The target is a MoaD family protein from a Nitrososphaerales archaeon, and the sequence here may be only one domain of it. MoaD proteins are best known as small sulfur carriers used in making the molybdenum cofactor.

Target sequence: MIKTQVRLLGDLREAMGKEKLEIELSSNLSLKELIEDKLLRYEKLEEHLIDPATKKIRTDIIILVNERSIESSIESEIVKDGDIITLAPVVAGG

The binder is a nanobody, a single antibody domain that reaches its target mainly through three loops, CDR1, CDR2 and CDR3. It starts as follows.

Starting nanobody: QVQLQESGGGLVQAGGSLRLSCATSTHTFPIPIMAWFRQAPGKEREFVAVLNTNWGITDYANSVKNRFTISRDNAKNTVYLQMNSLKPEDTAVYYCAAVEVRIDGDWPREKTNWGQGTQVTVSS

In silico complex, binder last:
């Protein structure tokens, strides 16, 4: 049993009405699997993560693991017990 | 401190193509967001294209969609802007931007780094 926390910032926090989600996993998942299998199941989060025009994740969302930028793709980054995953909308350009 | 160097600009006839390059000065850590902006004389700097490396996704300003393509060469730490079907209104100085994220206590902090720009001139 893996317990992880997902932190939501900006309009994601506002949409969900909370900053943190506690997620339990029965096995080691990639970040991609965590997002697709757990996070997008929340209707309000899905509505604000997915750009309705492109049907893809918004280009302004940065993902952090334990306060660091990921070094690899979301497909290859594995979620570990106690990880804190942060989704942060950011603005490109100054 | 990431430094950015654009190249590949120049003079081209309408309908032509150019590829801009943006080389980064360091290979120390991933840069989650890379973007291109442009500024025509007498106008404000405007968004052109963005690549989010975390998700492997791109987006474009409507004025350049389907004509421009942003891409990255991870081996060279270089971002490209392929510019096809160029129009006189694409004439501008093109700037590369990189958004760094660092940890500051419990909050991520973002910093945008800009290159010096490369001139693109499209003649009729």
């Amino acid at each position: 049993m893996i317990k992880t926390q997902v932190r939501l910032l900006g309009d994601l926090r506002e949409a969900m009405g909370k900053e943190k989600l506690e997620i339990e996993l029965s096995s080691n998942l990639s970040l991609k699997e965590l997002i697709e299998d757990k996070l997008l199941r929340y209707e309000k989060l899905e509505e604000h993560l997915i750009d309705p025009a492109t049907k893809k994740i918004r280009t302004d969302i940065i993902i952090l693991v334990n306060e660091r930028s990921i070094e690899s793709s979301i497909e290859s980054e594995i979620v570990k017990d106690g990880d804190i995953i942060t989704l942060a909308p950011v603005v490109a350009g100054g | 401190q990431v430094q950015l160097q654009e190249s590949g600009g120049g003079l081209v006839q309408a309908g032509g193509s150019l590829r801009l390059s943006c080389a980064t000065s360091t290979h120390t850590f991933p840069i989650p967001i890379m973007a291109w902006f442009r500024q025509a004389p007498g106008k404000e700097r405007e968004f052109v294209a963005v690549l989010n490396t975390n998700w492997g996704i791109t987006d474009y300003a409507n004025s350049v969609k389907n004509r421009f393509t942003i891409s990255r060469d991870n081996a060279k730490n270089t971002v490209y802007l392929q510019m096809n079907s160029l129009k006189p209104e694409d004439t501008a100085v093109y700037y590369c931007a990189a958004v760094e994220v660092r940890i500051d206590g419990d909050w991520p902090r973002e910093k945008t780094n800009w290159g010096q720009g490369t001139q693109v001139t499209v003649s009729s």

Residues are numbered sequentially along each chain. The site on the target centers on a greasy strand, I61 to L64, with L87 and A88 on a neighboring strand. Around it lie more polar loops, D51 to D60 and E67 to I74, and the chain's tail, V90 to G94. In the starting model, the nanobody's CDR2 covers much of the strand: N52, N54 and W55 all hydrogen-bond to the target's backbone there, and W55 also sits among I35, I57, I61, I63, I74 and L87. P32 and I33 of CDR1 and V101 of CDR3 rest on I62.

Structures and outcomes alike are computed: each swap was judged by comparing a structure prediction model's scores for the interfaces, not by an experiment. The parent is the best design so far, and each new design changes it by one swap.

## V99L in CDR3

V99 has no lasting contact with the target in the parent. Does a longer greasy side chain help, as V99L? The swap is predicted to be tolerated, with no real change, so the parent stays. L99 does reach the target's V90, and N54 now touches I70, yet neither contact shifts the prediction. The added contact is probably too small to matter.

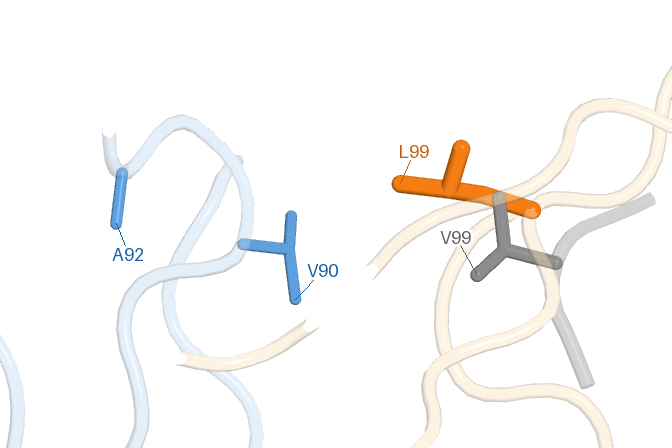
V99L beside target residues V90 and A92, with the old side chain gray, the new one orange and the target's residues blue. The close-ups each come from a single predicted structure, whose polar contacts are dashed; the discussion ignores those that don't recur across predictions.

## D106T in CDR3

D106 sits loosely near the target's R7, an opposite charge. What if that charge goes, as D106T? By the model, this design is about as likely to bind as the parent, which is kept. T106 rests on R13 instead, and N54 again gains I70. The acid's contact with R7 was slight to begin with, so losing its charge probably costs little.

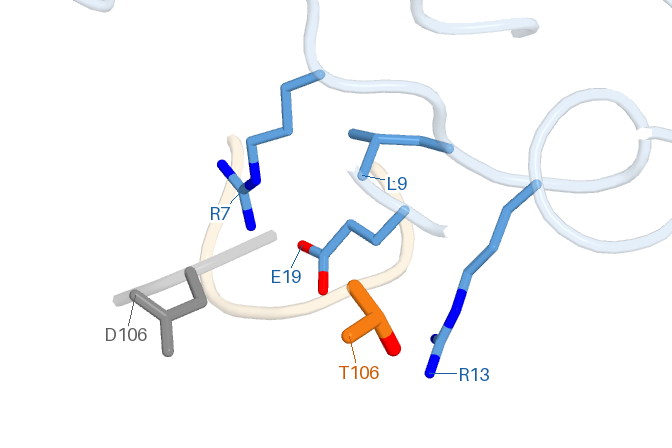
D106T near target residues R7, L9, R13 and E19, with the old binder laid onto the new pose.

## W107M in CDR3

W107 is a large aromatic residue that only grazes the target's L9 and R13. Is it earning its place, or can W107M stand in? The design performs level with the parent in silico, and the parent is unchanged. M107 makes no lasting contact at all. A big side chain adds little, it seems, when it lies at the edge of the interface.

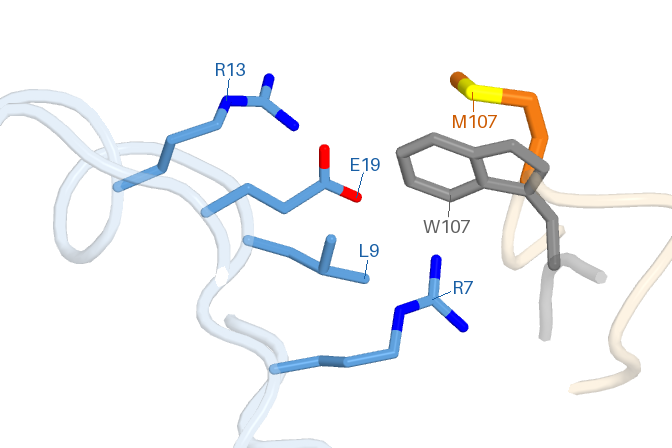
W107M near target residues R7, L9, R13 and E19.

## V99A in CDR3

If a larger residue at 99 changes nothing, what does a smaller one do, as V99A? It too is predicted to be tolerated, neither gaining nor losing ground, and V99 remains in the parent. A99 only skims V90. Elsewhere N54 touches I70 and forms a backbone-to-backbone hydrogen bond with I74, but these extras bring no predicted gain. In this parent, side-chain size at 99 appears to matter little.

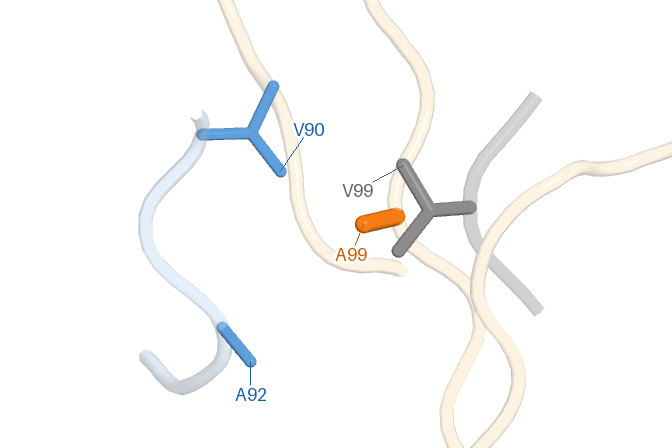
V99A beside target residues V90 and A92.

## V101L in CDR3

V101 rests on the target's I62. Would one more carbon help here, as V101L? This design outperforms the parent in silico and becomes the new parent. L101 keeps I62 and adds L64, so the likely reason is that a longer greasy side chain covers more of a greasy strand. F29 also gains E71, and N54 gains I70 and the backbone bond to I74. Those N54 contacts appeared with V99A too, without any benefit, so they are unlikely to be the whole story.

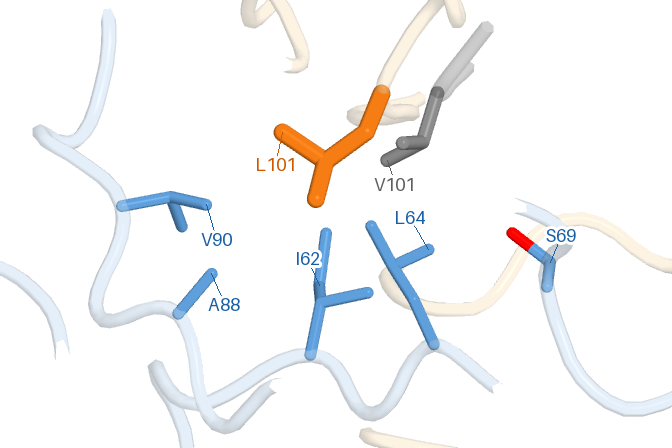
V101L near target residues I62, L64, S69, A88 and V90.

## W55T in CDR2

W55 lies among I35, I57, I61, I63, I74 and L87 of the target and hydrogen-bonds to the backbone of I61. Can a small, polar residue hold that spot, as W55T? The swap is predicted to be badly damaging, and W55 stays. The model no longer settles on a dependable placement for the nanobody, so there are no new contacts to read. Threonine is probably far too small to replace the tryptophan's broad greasy surface.

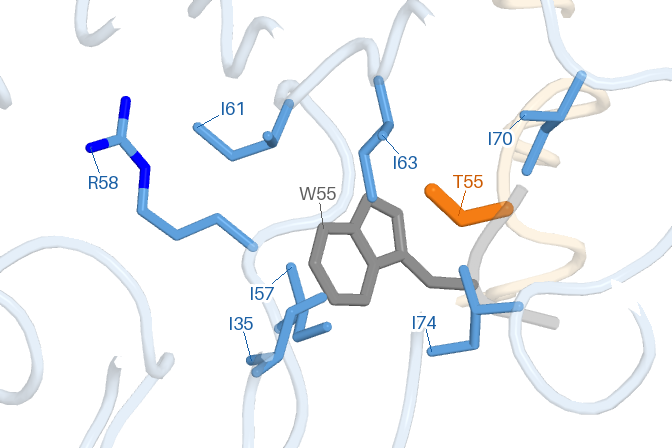
W55T near target residues I35, I57, R58, I61, I63, I70 and I74.

## I103L in CDR3

In the current parent, I103 lies against the target's E67. Leucine has the same number of carbons in a different shape, so what does I103L do? It leaves the prediction essentially where it was, and I103 is kept. L103 touches L64 and T86 as well as E67, while F29 loses E71. The two side chains are equally greasy, which may be why the model hardly separates them, though the extra contacts might have suggested more.

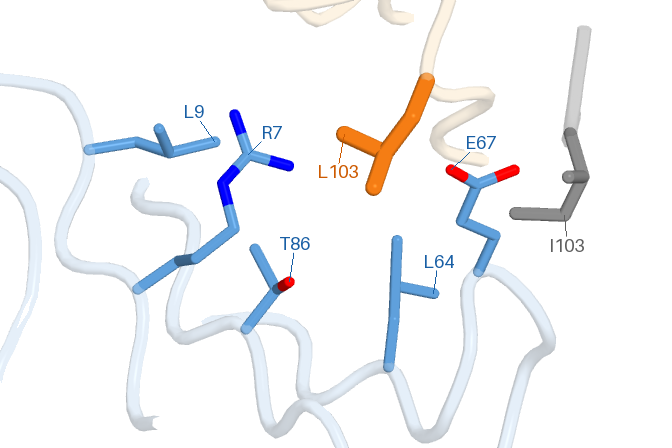
I103L near target residues R7, L9, L64, E67 and T86, with the old binder laid onto the new pose.

## T53R in CDR2

T53 only brushes the target's S72 and S73. Could a long, positively charged side chain do more, as T53R? The modelled interaction gets stronger, and R53 joins the parent. R53 hydrogen-bonds to the backbone of E71, which its greater length probably makes possible. T112 also gains a hydrogen bond to the backbone of G94, while F29 loses E71, so the gain may not come from R53's contact alone.

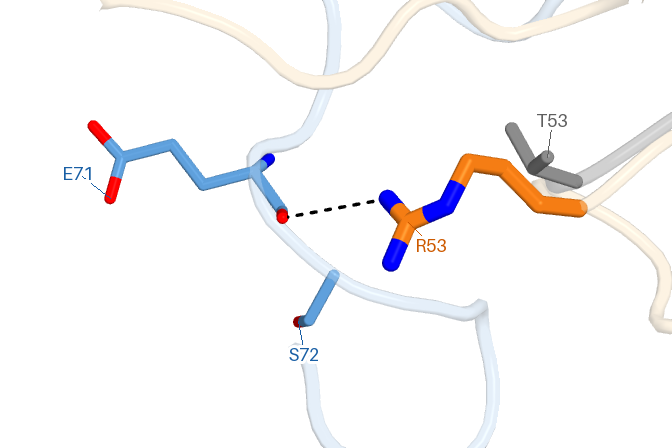
T53R near target residues E71 and S72.

## N52L in CDR2

N52 hydrogen-bonds to the backbone of T59 and I61 and rests against T59. The strand nearby is greasy, so would a greasy residue suit it better, as N52L? No: the design is much less likely to bind, by the model, and N52 stays. The nanobody's predicted placement is no longer reliable. Leucine is similar in size to asparagine, but its side chain cannot hydrogen-bond, which is the likely problem.

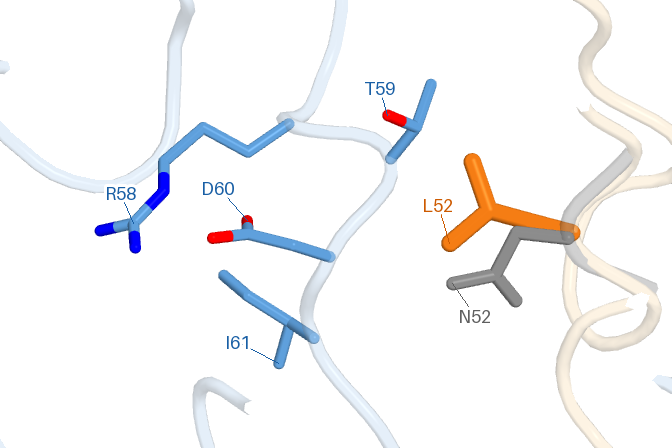
N52L near target residues R58, T59, D60 and I61, with the variant laid onto the earlier design's pose.

## T112N in CDR3

T112 now hydrogen-bonds to the backbone of G94, in the target's tail. Asparagine is also polar, so can T112N do the same job? The swap is predicted to be severely damaging, and the parent keeps T112. N112 makes no lasting contact with the target. Losing the bond may contribute, but one contact at the edge hardly seems enough to explain so large a drop.

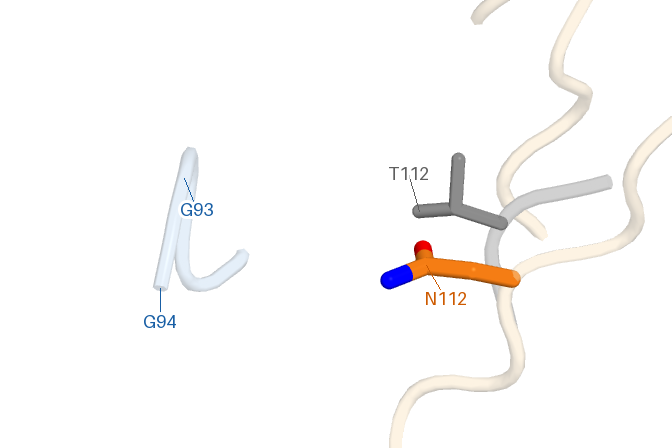
T112N near target residues G93 and G94.

## I57V in CDR2

The nanobody's I57 rests on the target's own I57 and on T59. What if it is trimmed by one carbon, as I57V? This design is predicted to bind more tightly, and V57 is carried forward. The contacts do not readily explain why. V57 touches K56 and T59, but N54 loses I70, T112 loses its bond to G94, and the nanobody's D59 now sits near the target's D51, a like charge. The loss of T112's bond here also suggests that this contact is not essential by itself.

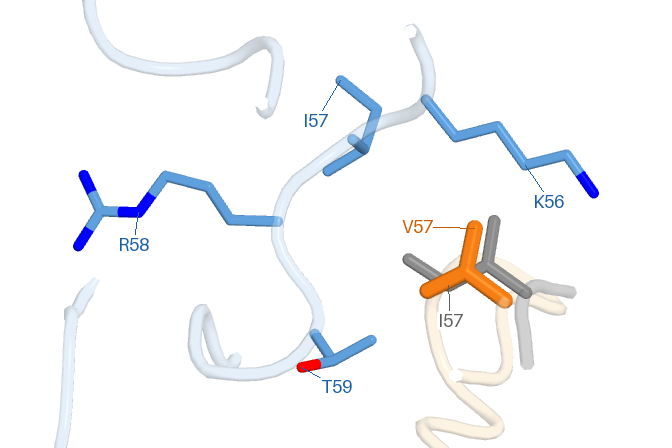
I57V near target residues K56, I57, R58 and T59.

## N52E in CDR2

Leucine at 52 could not hydrogen-bond, but glutamate can. Is N52E enough to keep the interface? It is not: the swap is predicted to be highly damaging, and N52 is retained. Again the model finds no placement it can trust. Leucine and glutamate both lack asparagine's small, neutral, polar side chain, and that combination is probably what this position needs.

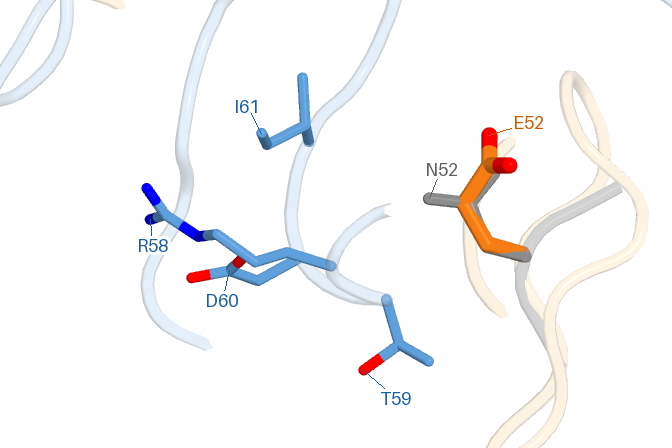
N52E near target residues R58, T59, D60 and I61, with the variant laid onto the earlier design's pose.

## N54E in CDR2

Two residues along, N54 hydrogen-bonds to the backbone of I63 and rests against that residue. Does the longer, negatively charged glutamate fit here, as N54E? It is predicted to be advantageous, and E54 enters the parent. E54 keeps both contacts with I63, adds I70, and forms a backbone-to-backbone hydrogen bond with I74. The extra length probably helps it cover more of the target. R53 also gains a bond to the backbone of S72 and W114 meets G93, while V57 lets go of K56.

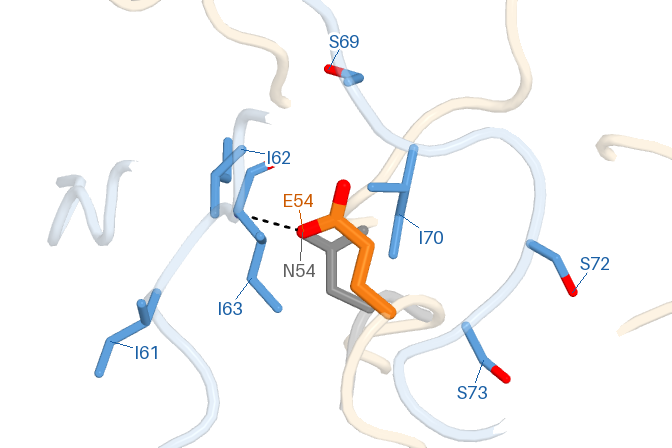
N54E near target residues I61, I62, I63, S69, I70, S72 and S73.

## L101V in CDR3

With the surroundings changed, does the parent still need leucine at 101, or will L101V serve? The design underperforms in silico, clearly though not drastically, and L101 stays. V101 keeps I62 and touches V90, but it gives up L64, and V99 loses both V90 and A92. As with the earlier swap in the other direction, the longer greasy side chain appears to suit this strand better.

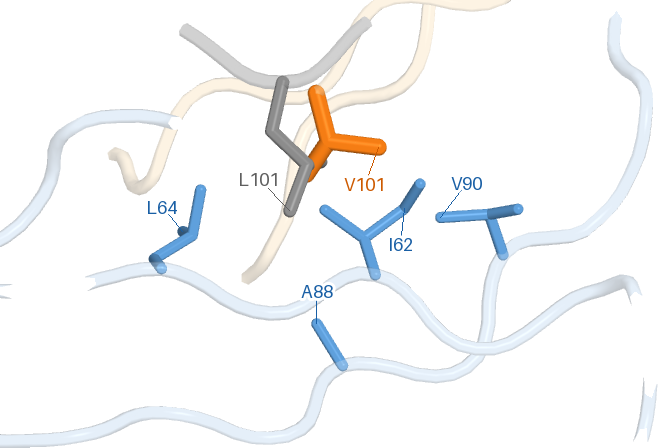
L101V near target residues I62, L64, A88 and V90.

## F29Y in CDR1

F29 rests on the target's R68. Tyrosine keeps the aromatic ring and adds a hydroxyl, so what does F29Y change? Next to nothing: it is predicted to be tolerated, and the parent keeps F29. Y29 leaves R68 and sits only loosely near S69. The contact with R68 probably contributes little.

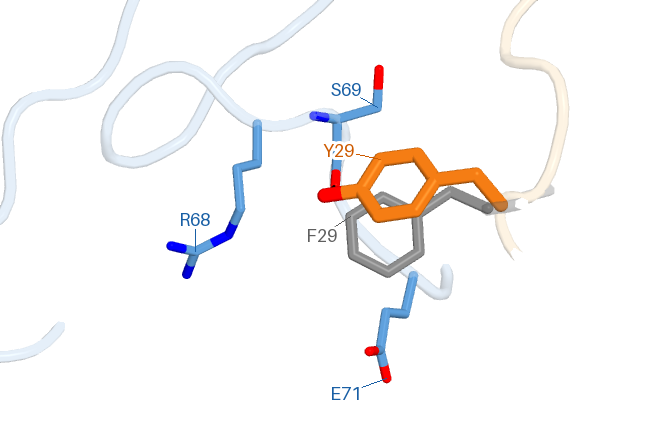
F29Y near target residues R68, S69 and E71.

## I31S in CDR1

I31 has no lasting contact with the target. Is it therefore free to become small and polar, as I31S? Far from it: the design is predicted to bind much more weakly, and I31 remains. S31 touches nothing on the target either. Elsewhere R53 gains E71, E54 bonds to the backbone of I70 and W107 meets G10, while V99 loses A92 and W114 loses G93. These shifts do not explain so large a fall. The greasy side chain may matter within the nanobody itself, but that is only a guess.

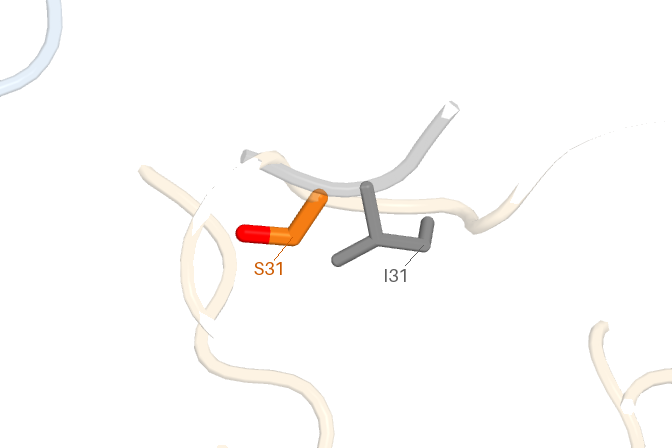
I31S, with no target residue close enough to be drawn.

## The best design

The best design is the last parent, which carries V101L, T53R, I57V and N54E. It is predicted to bind far more tightly than the starting nanobody, and its modelled interface is a confident one.

Final nanobody: QVQLQESGGGLVQAGGSLRLSCATSTHTFPIPIMAWFRQAPGKEREFVAVLNREWGVTDYANSVKNRFTISRDNAKNTVYLQMNSLKPEDTAVYYCAAVELRIDGDWPREKTNWGQGTQVTVSS

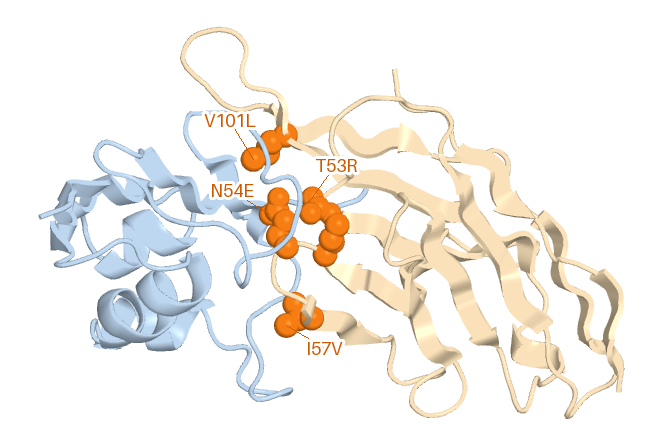
The whole final complex, with the target pale blue, the binder pale orange, and the side chains that differ from the start shown as orange spheres.

## What this target wants from a binder

The predictions favor a CDR2 that lies along the I61 to I63 strand and joins greasy contact to hydrogen bonds. Position 55 wants a large aromatic residue such as W; the small, polar T is predicted to fail there. Position 52 wants N, since neither greasy L nor charged E keeps a dependable placement. Position 54 favors E over N, probably for its reach. Position 53 favors a long, positively charged R, which in the final model hydrogen-bonds to the backbone of I70, E71 and S72, though other contacts changed when it came in. V is preferred to I at 57, for reasons the contacts leave open.

In CDR3, position 101 wants a greasy residue long enough to touch both I62 and L64; L beat V whichever way the swap was made. T is favored over N at 112, although its bond to G94 comes and goes.

Several positions look forgiving to the swaps tried: 29, 99, 103, 106 and 107. Extra contacts there brought no predicted gain, so counting contacts is a poor guide by itself. Nor does a lack of contact make a position free to change, as I31 shows. What the predictions advise against is shrinking W55, replacing N52's neutral amide, or putting a small polar residue at 31.